A phenylalanine on a loop of the target sits among tryptophans and methionines, forming an oily patch flanked by a helix rich in glycine and serine. The target is a bacterial protein containing an Activator of Hsp90 ATPase homologue 1/2-like C-terminal domain, and the binder is a 69-residue minibinder that meets it with two helices. All structures and binding effects described here are inferred by computation, not observed in experiments.

Target sequence: MAASETTAQEFTVTRTFNAPRDAVWKAWTEREALEEWWGPKGCAIEVEQLDVSPGGIFHYSMGMPDGSKWWGIFHYVEVVKPERIVFVNSFSNESGDITRAPFSETWPKEIGNVVTFHEEGNKTRLELRGRPINVSAEEQAMFESMFGSMSQGFGGTFDQLDDYLATQK

Starting binder: SSEEMEEEQRRVMREMRQQIRERMLEELEAGGLSPEEREEVIAKARRKLYILRVFFFWEDPDLDLDDLQ

A model of the two together, with the target as the first chain:
Amino acid sequence: MAASETTAQEFTVTRTFNAPRDAVWKAWTEREALEEWWGPKGCAIEVEQLDVSPGGIFHYSMGMPDGSKWWGIFHYVEVVKPERIVFVNSFSNESGDITRAPFSETWPKEIGNVVTFHEEGNKTRLELRGRPINVSAEEQAMFESMFGSMSQGFGGTFDQLDDYLATQK
Amino acid sequence: SSEEMEEEQRRVMREMRQQIRERMLEELEAGGLSPEEREEVIAKARRKLYILRVFFFWEDPDLDLDDLQ
Repeated sequence: MAASETTAQEFTVTRTFNAPRDAVWKAWTEREALEEWWGPKGCAIEVEQLDVSPGGIFHYSMGMPDGSKWWGIFHYVEVVKPERIVFVNSFSNESGDITRAPFSETWPKEIGNVVTFHEEGNKTRLELRGRPINVSAEEQAMFESMFGSMSQGFGGTFDQLDDYLATQK
Repeated sequence: SSEEMEEEQRRVMREMRQQIRERMLEELEAGGLSPEEREEVIAKARRKLYILRVFFFWEDPDLDLDDLQ
């Protein structure tokens, strides 16, 4: 059941990685790392532009197994190395202009994300919180209806991050 | 509940697929398209369905592109 109109919910996921915080931070902020782990299995990520600083962007293409592409973009709002990144996540066109998702007129155009990195011994606990920005009630309900799918998706993506981090030891 | 959330996700996925199909059919029925333009309209819809699966990691091996036929 989607949340009522009186309570907007955010998406959350938490994952502990067997790597020091600086290593996990680098994986979120360096081109070569992002191209290895960001995004769904079977797809090739290619970074078009990367400037991990307030006002900068991460603009990328997603090459799919059938040979087609789509683009995504983060707009960074806050970057506090090595503990916190805040960005707005959107679909984009090849030029980096924000677009709506190709598959839905009610999927939110802009999703704010807060990612925090917490040292826990030699490991890192990462928390991600996502909220749609400037949305109608219908867009918010669409976002909330897909929390399970998003949890599954981030689970797979974070498995790839685990694999990547293991190669960096 | 967990069961209610899963059913809502399935319902929303079905609705998104249906909207993509309806949009494709509207474009095909507008007329004036060459055979190549018709194929491009269908290919565009298939790509949207594929992106939908990829973006959510919600794989439905029976996501039936034949529903676009």

Every change is made to the binder. Each mutant is built on and compared with the reference, the best design so far, which is initially the starting binder.

## Mutant 1: positions 47 and 55

Arg47 to Met and Phe55 to Arg both alter the second helix. Arg47 lies against target Ser68, and Phe55 against target Trp70, Phe91, Phe103 and Trp107. The predicted effect is strongly negative, and no reliable binding pose emerges. Placing a charge among aromatic rings is the likelier cause, though the two changes cannot be separated.

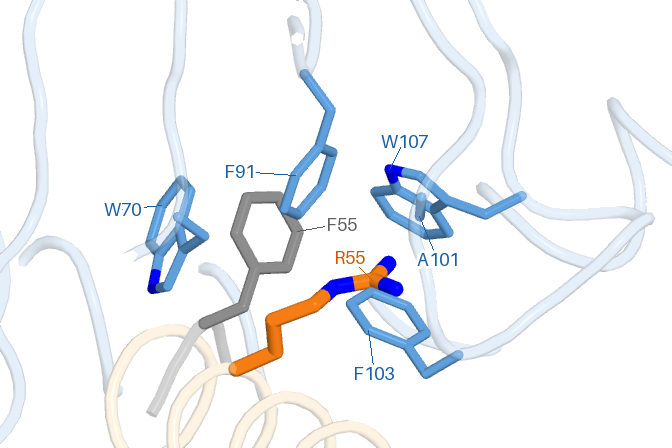
Phe55 to Arg, laid onto the earlier pose near target Trp70, Phe91, Phe103 and Trp107, with the old side chain gray, the new one orange and target residues blue. Only one of the repeated predictions is pictured each time, with dashes for its possible hydrogen bonds; the text goes by what most predictions agree on, which may be fewer bonds.

## Mutant 2: positions 9 and 51

The changes are Gln9 to Glu and Ile51 to Leu. Gln9, in the first helix, hydrogen-bonds to target Gly148 and Ser149, while Ile51 nestles among target Met64, Trp70, Phe91, Pro102 and Phe103. Computed binding goes up, and this mutant becomes the reference. Glu9 keeps hydrogen bonds to Ser149 and adds contact with Met146, and Leu51 has the same partners as before. A carboxylate may suit the serine, or leucine may fit the pocket better.

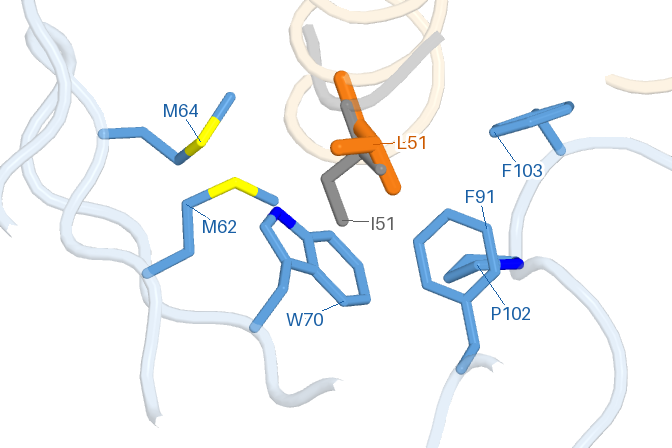
Ile51 to Leu among target Met64, Trp70, Phe91, Pro102 and Phe103.

## Mutant 3: positions 54 and 56

Val54 to Leu and Phe56 to Tyr enlarge residues near the end of the second helix. Val54 touches target Pro40 and Met64, and Phe56 touches target Phe103, Trp107, Met146 and Ser149. The pair is predicted to weaken binding. Leu54 trades Met64 for target Cys43 and Met62, while Tyr56 loses Trp107 but hydrogen-bonds to Ser149 through its backbone. Binder Met16 also leaves Phe103. The extra bulk may disturb the packing more than a new salt bridge, from binder Arg47 to target Asp66, can repay.

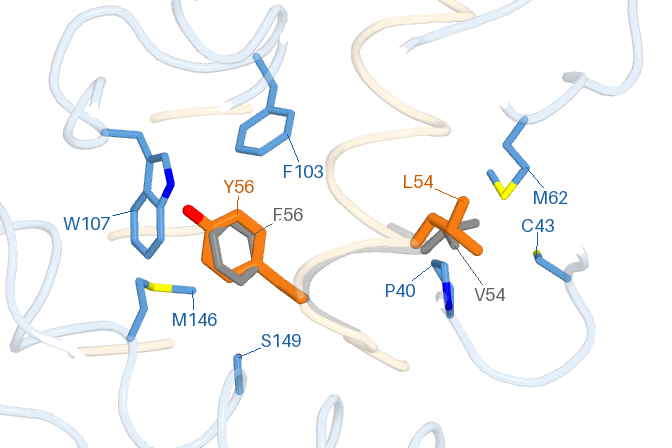
Phe56 to Tyr and Val54 to Leu, with target Pro40, Cys43, Met62, Phe103, Trp107 and Ser149.

## Mutant 4: positions 51 and 56

Leu51 to Phe, in the pocket lined by target Met64, Trp70 and Phe91, accompanies Phe56 to Tyr, beside target Phe103 and Trp107. This is a far poorer predicted binder. Phe51 additionally reaches target Met62, but Tyr56 loses Phe103 and Trp107, and binder Phe55 also parts from Trp107. The larger side chains plausibly lever the helix away from the aromatic patch.

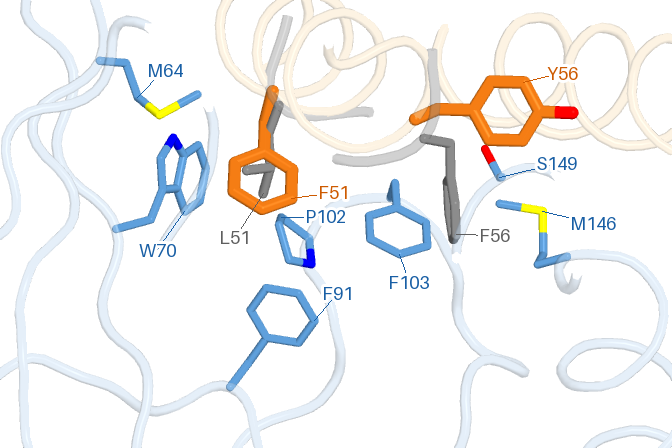
Leu51 to Phe and Phe56 to Tyr, with target Met64, Trp70, Phe91, Phe103 and Met146.

## Mutant 5: positions 52 and 56

This mutant combines Leu52 to Ile with Phe56 to Leu. Both original residues touch target Phe103, and Phe56 extends to Trp107, Met146 and Ser149. The changes are expected to reduce affinity. Ile52 stays on Phe103, and Leu56 keeps the aromatic partners, but it loses Met146 and holds Ser149 only by a backbone hydrogen bond. Leucine may be too short to span the target's loop and helix.

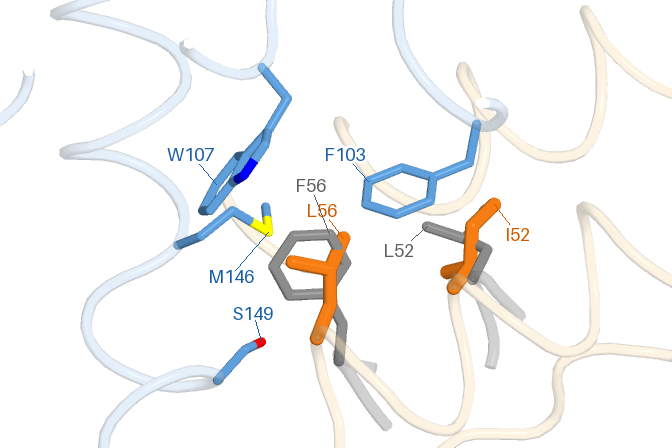
Phe56 to Leu and Leu52 to Ile, near target Phe103, Trp107, Met146 and Ser149.

## Mutant 6: positions 8 and 56

Glu8 to Leu replaces a residue that only grazes target Ser145, and Phe56 to His replaces the ring between target Phe103 and Met146. Computed binding goes down sharply. The binder shifts, neither new residue keeps a stable contact, and binder Glu9 and Val12 lose Met146. Histidine is probably too polar for this oily spot.

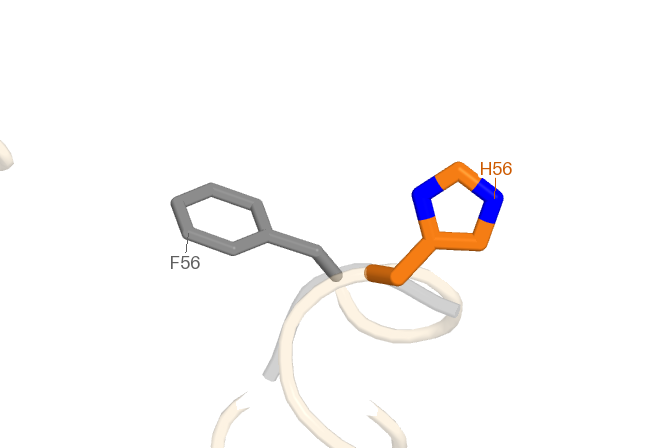
Phe56 to His, with the old binder laid onto the new pose and no target residue close enough to be drawn.

## Mutant 7: positions 20 and 56

Ile20 to Tyr and Phe56 to Val affect residues that meet target Phe103 from different helices. The predicted effect is heavily negative, with no dependable pose from which to read contacts. Tyrosine could crowd Phe103, while valine could leave a gap where the ring was.

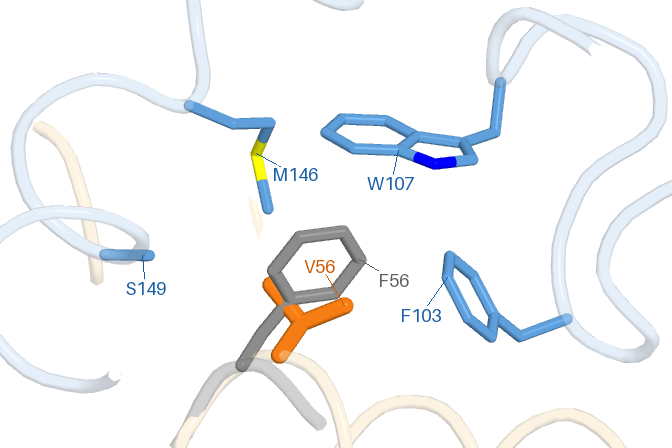
Phe56 to Val, with target Phe103, Trp107, Met146 and Ser149.

## Mutant 8: positions 52 and 57

Leu52 to Lys is paired with Phe57 to Tyr. Leu52 rests on target Phe103, while Phe57, in the loop after the second helix, just brushes target Ser149 in this reference. The mutant is predicted to weaken binding greatly, and its placement is uncertain. A charged lysine against Phe103 is a plausible cost, although the tyrosine may contribute.

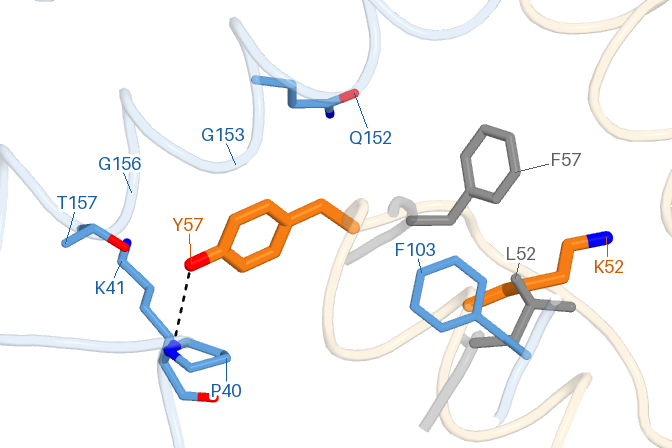
Phe57 to Tyr and Leu52 to Lys, with target Pro40, Lys41, Phe103, Gln152 and Gly153.

## Mutant 9: positions 47 and 51

Arg47 to Ile alters the contact with target Ser68, and Leu51 to Gln alters the pocket around target Trp70 and Phe91. Expected affinity is much reduced. Ile47 still touches Ser68, but Gln51 retains only Trp70 and Pro102, giving up Met64, Phe91 and Phe103. Glutamine is close to leucine in size, so its polar amide is the likely mismatch.

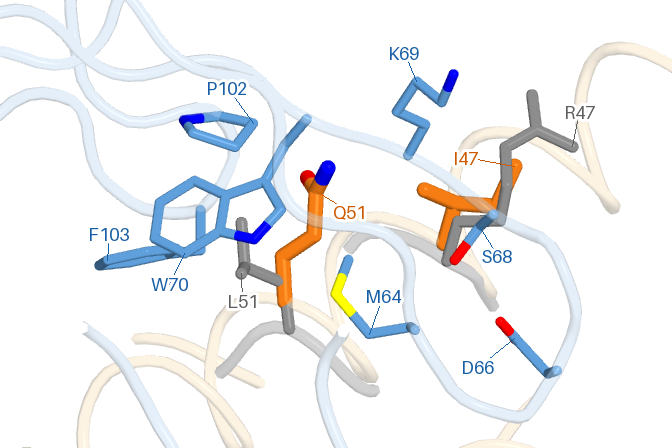
Leu51 to Gln and Arg47 to Ile, with target Met64, Ser68, Trp70, Pro102 and Phe103.

## Mutant 10: positions 46 and 54

The changes are Arg46 to Lys and Val54 to Thr. Arg46 has no lasting target contact, and Val54 sits against target Pro40 and Met64. The predicted effect is positive, so both join Glu9 and Leu51 in the reference. Lys46 stays clear of the target, and Thr54 keeps valine's partners. Nearby, binder Phe57 gains target Gly153 as binder Trp58 leaves Pro40. Threonine's valine-like shape may let the loop resettle, but the contacts do not establish which change helps.

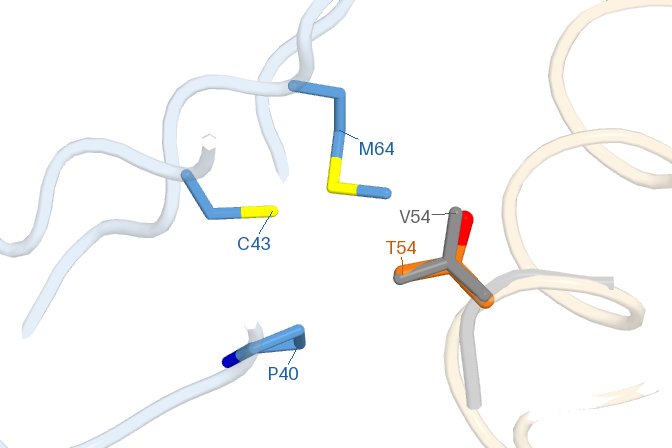
Val54 to Thr beside target Pro40, Cys43 and Met64.

## Mutant 11: positions 55 and 58

Phe55 to Met and Trp58 to Gln each remove an aromatic side chain. Phe55 now lies against target Phe91, Phe103 and Trp107, whereas Trp58 hardly reaches target Ser149. The result is a poorer predicted binder. Met55 exchanges the aromatic cluster for target Met62, Gln58 skims target Pro40 and Lys41, and binder Phe57 loses Gly153. A flexible chain seems a poor substitute for ring-to-ring packing.

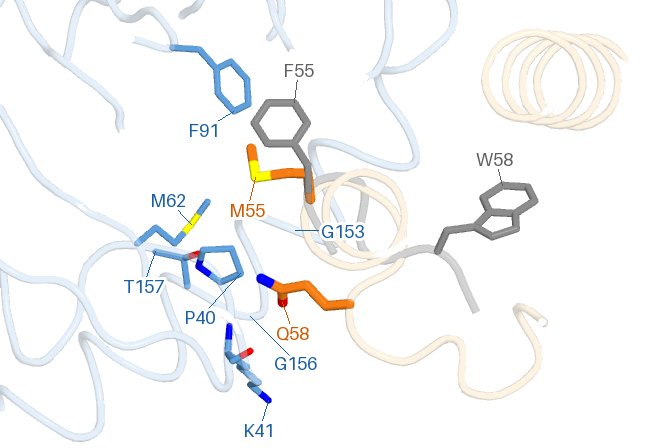
Phe55 to Met and Trp58 to Gln, with target Pro40, Lys41, Met62, Phe91 and Gly153.

## Mutant 12: positions 50 and 56

Tyr50 to Phe removes a hydroxyl, and Phe56 to Tyr adds one. Tyr50 covers target Met64, Pro65 and Asp66, and Phe56 bridges the target's aromatic patch and helix. Computed binding falls steeply. Phe50 loses Asp66, Tyr56 loses Met146 and Ser149, and binder Leu51 loses Phe91, although binder Arg47 forms a salt bridge with Asp66. In every pairing tried, Tyr56 sheds some of phenylalanine's partners, suggesting little room for its hydroxyl.

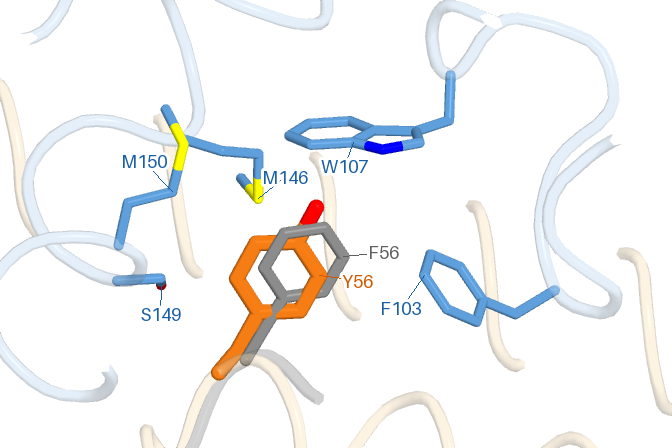
Phe56 to Tyr near target Phe103, Trp107, Met146, Ser149 and Met150.

## Mutant 13: positions 48 and 56

Lys48 to Arg, next to target Pro102, comes with Phe56 to His, next to target Phe103 and Trp107. Together they are expected to reduce affinity severely, and no convincing pose is found. Since Arg48 preserves the charge and His56 also appears in mutant 6, suspicion falls mainly on the histidine.

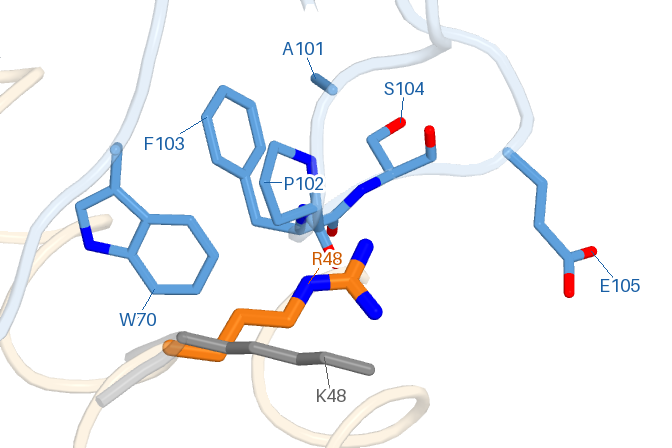
Lys48 to Arg, laid onto the earlier pose near target Trp70, Pro102, Phe103 and Glu105.

## Mutant 14: positions 9 and 55

Glu9 to Leu replaces the hydrogen-bonding partner of target Ser149, and Phe55 to Tyr modifies the ring beside target Phe91, Phe103 and Trp107. The predicted effect is negative. Leu9 touches Met146 and Ser149 but cannot make the side-chain hydrogen bonds. Tyr55 loses Trp107, and binder Met13 loses Met146. Either the missing polar anchor or the added hydroxyl could be responsible.

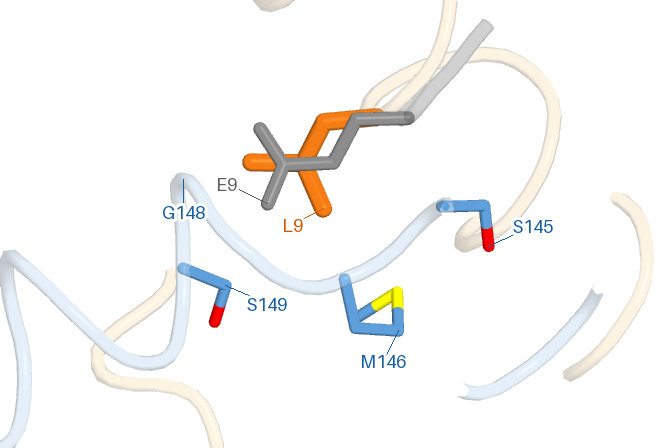
Glu9 to Leu beside target Ser145, Met146, Gly148 and Ser149.

## Mutant 15: positions 16 and 57

Here Met16 to Ala joins Phe57 to Met. Met16 reaches from the first helix to target Phe103, Ser104 and Met142, and Phe57 now rests on target Pro40, Gln152 and Gly153. This mutant is a much poorer predicted binder. Ala16 scarcely meets Phe103, and Met57 finds no steady partner. Hydrophobic packing appears to be lost in two separate places.

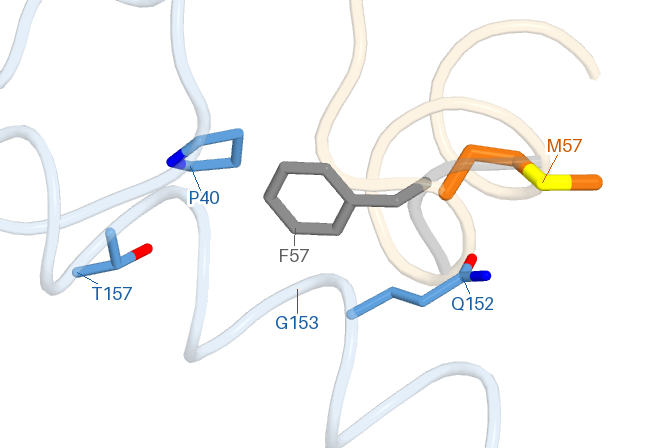
Phe57 to Met near target Pro40, Gln152, Gly153 and Thr157.

## Mutant 16: positions 23 and 57

Arg23 to Glu reverses the charge of a residue salt-bridged to target Glu105, while Phe57 to Tyr alters the ring on target Pro40. Computed binding goes down. Glu23 no longer engages the target, and Tyr57 trades Pro40 for Lys41 while keeping Gln152 and Gly153. Like charges at Glu105 offer a simple explanation, though the ring's shift may also matter.

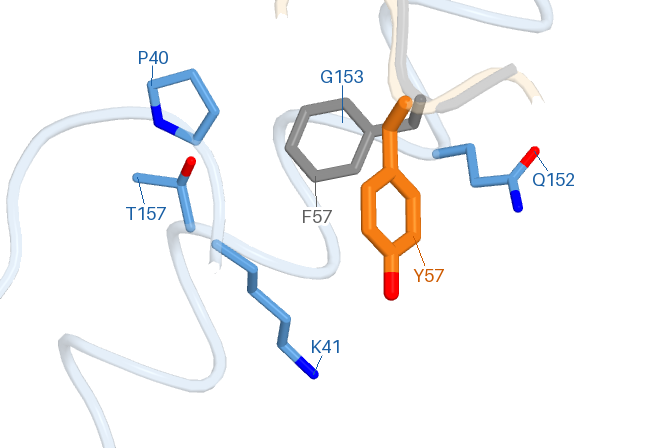
Phe57 to Tyr among target Pro40, Lys41, Gln152 and Gly153.

## Mutant 17: positions 5 and 20

Met5 to Gln and Ile20 to Val both lie in the first helix. Met5 makes no consistent target contact, and Ile20 touches target Phe103. The pair is predicted to strengthen binding and is carried into the reference. Gln5 remains off the target and Val20 still touches Phe103, so the contacts leave the gain unexplained. Glutamine may suit an exposed position, or valine may fit more easily.

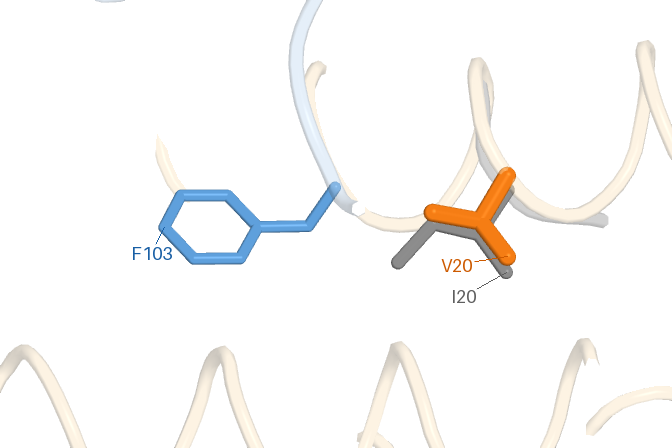
Ile20 to Val beside target Phe103.

## Mutant 18: positions 16 and 47

Met16 to Ile is combined with Arg47 to Leu. Met16 spans target Phe103, Ser104 and Met142, and Arg47 touches target Ser68. A large drop in affinity is predicted. Ile16 keeps only Met142, and Leu47 moves to target Trp70. Binder Val20 loses Phe103, and binder Gln19 loses its hydrogen bond to target Glu105. Like alanine, isoleucine may lack the reach to hold the first helix against the target's loop.

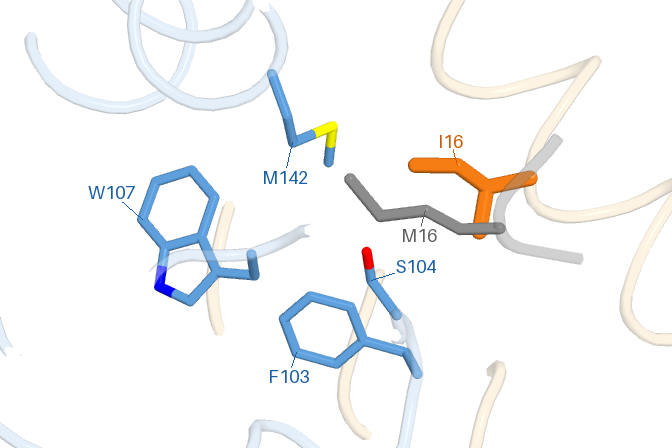
Met16 to Ile, with target Phe103, Ser104, Trp107 and Met142.

## What this target wants

The best design is mutant 17, which carries Met5 to Gln, Gln9 to Glu, Ile20 to Val, Arg46 to Lys, Ile51 to Leu and Val54 to Thr. It is a far better predicted binder than the start, and its interface is modelled with confidence.

Final binder: SSEEQEEEERRVMREMRQQVRERMLEELEAGGLSPEEREEVIAKAKRKLYLLRTFFFWEDPDLDLDDLQ

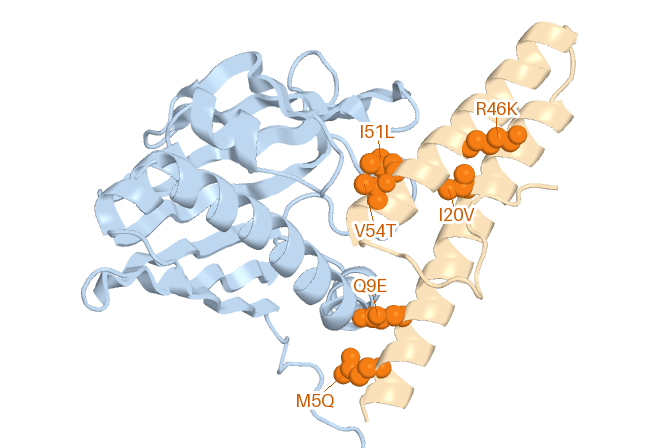
The final complex, with the target pale blue, the binder pale orange and side chains that differ from the start as orange spheres.

Because the changes come in pairs, each positional preference is an inference. The predictions favor a hydrophobic core around target Phe103: binder Phe55 against the aromatic cluster, Phe56 bridging to Met146, Leu51 in the Trp70 pocket, and Leu52 alongside. On the first helix they favor a long, flexible Met16 and a compact Val20, with Val12 and Met13 covering target Met146. Near target Pro40, they favor a small branched residue such as Thr54 and the ring of Phe57.

At the rim, the predictions favor polar groups matched to the target: binder Glu9 at Ser149, Gln19 and Arg23 at Glu105, Tyr50 at Asp66, and Arg47 at Ser68. They disfavor charged or polar side chains at binder positions 51, 52, 55 and 56, extra bulk at 20, 51 and 54, and less reach at 16. Above all, they favor keeping Phe56, since every mutant that replaces it, even with tyrosine, is a poorer predicted binder.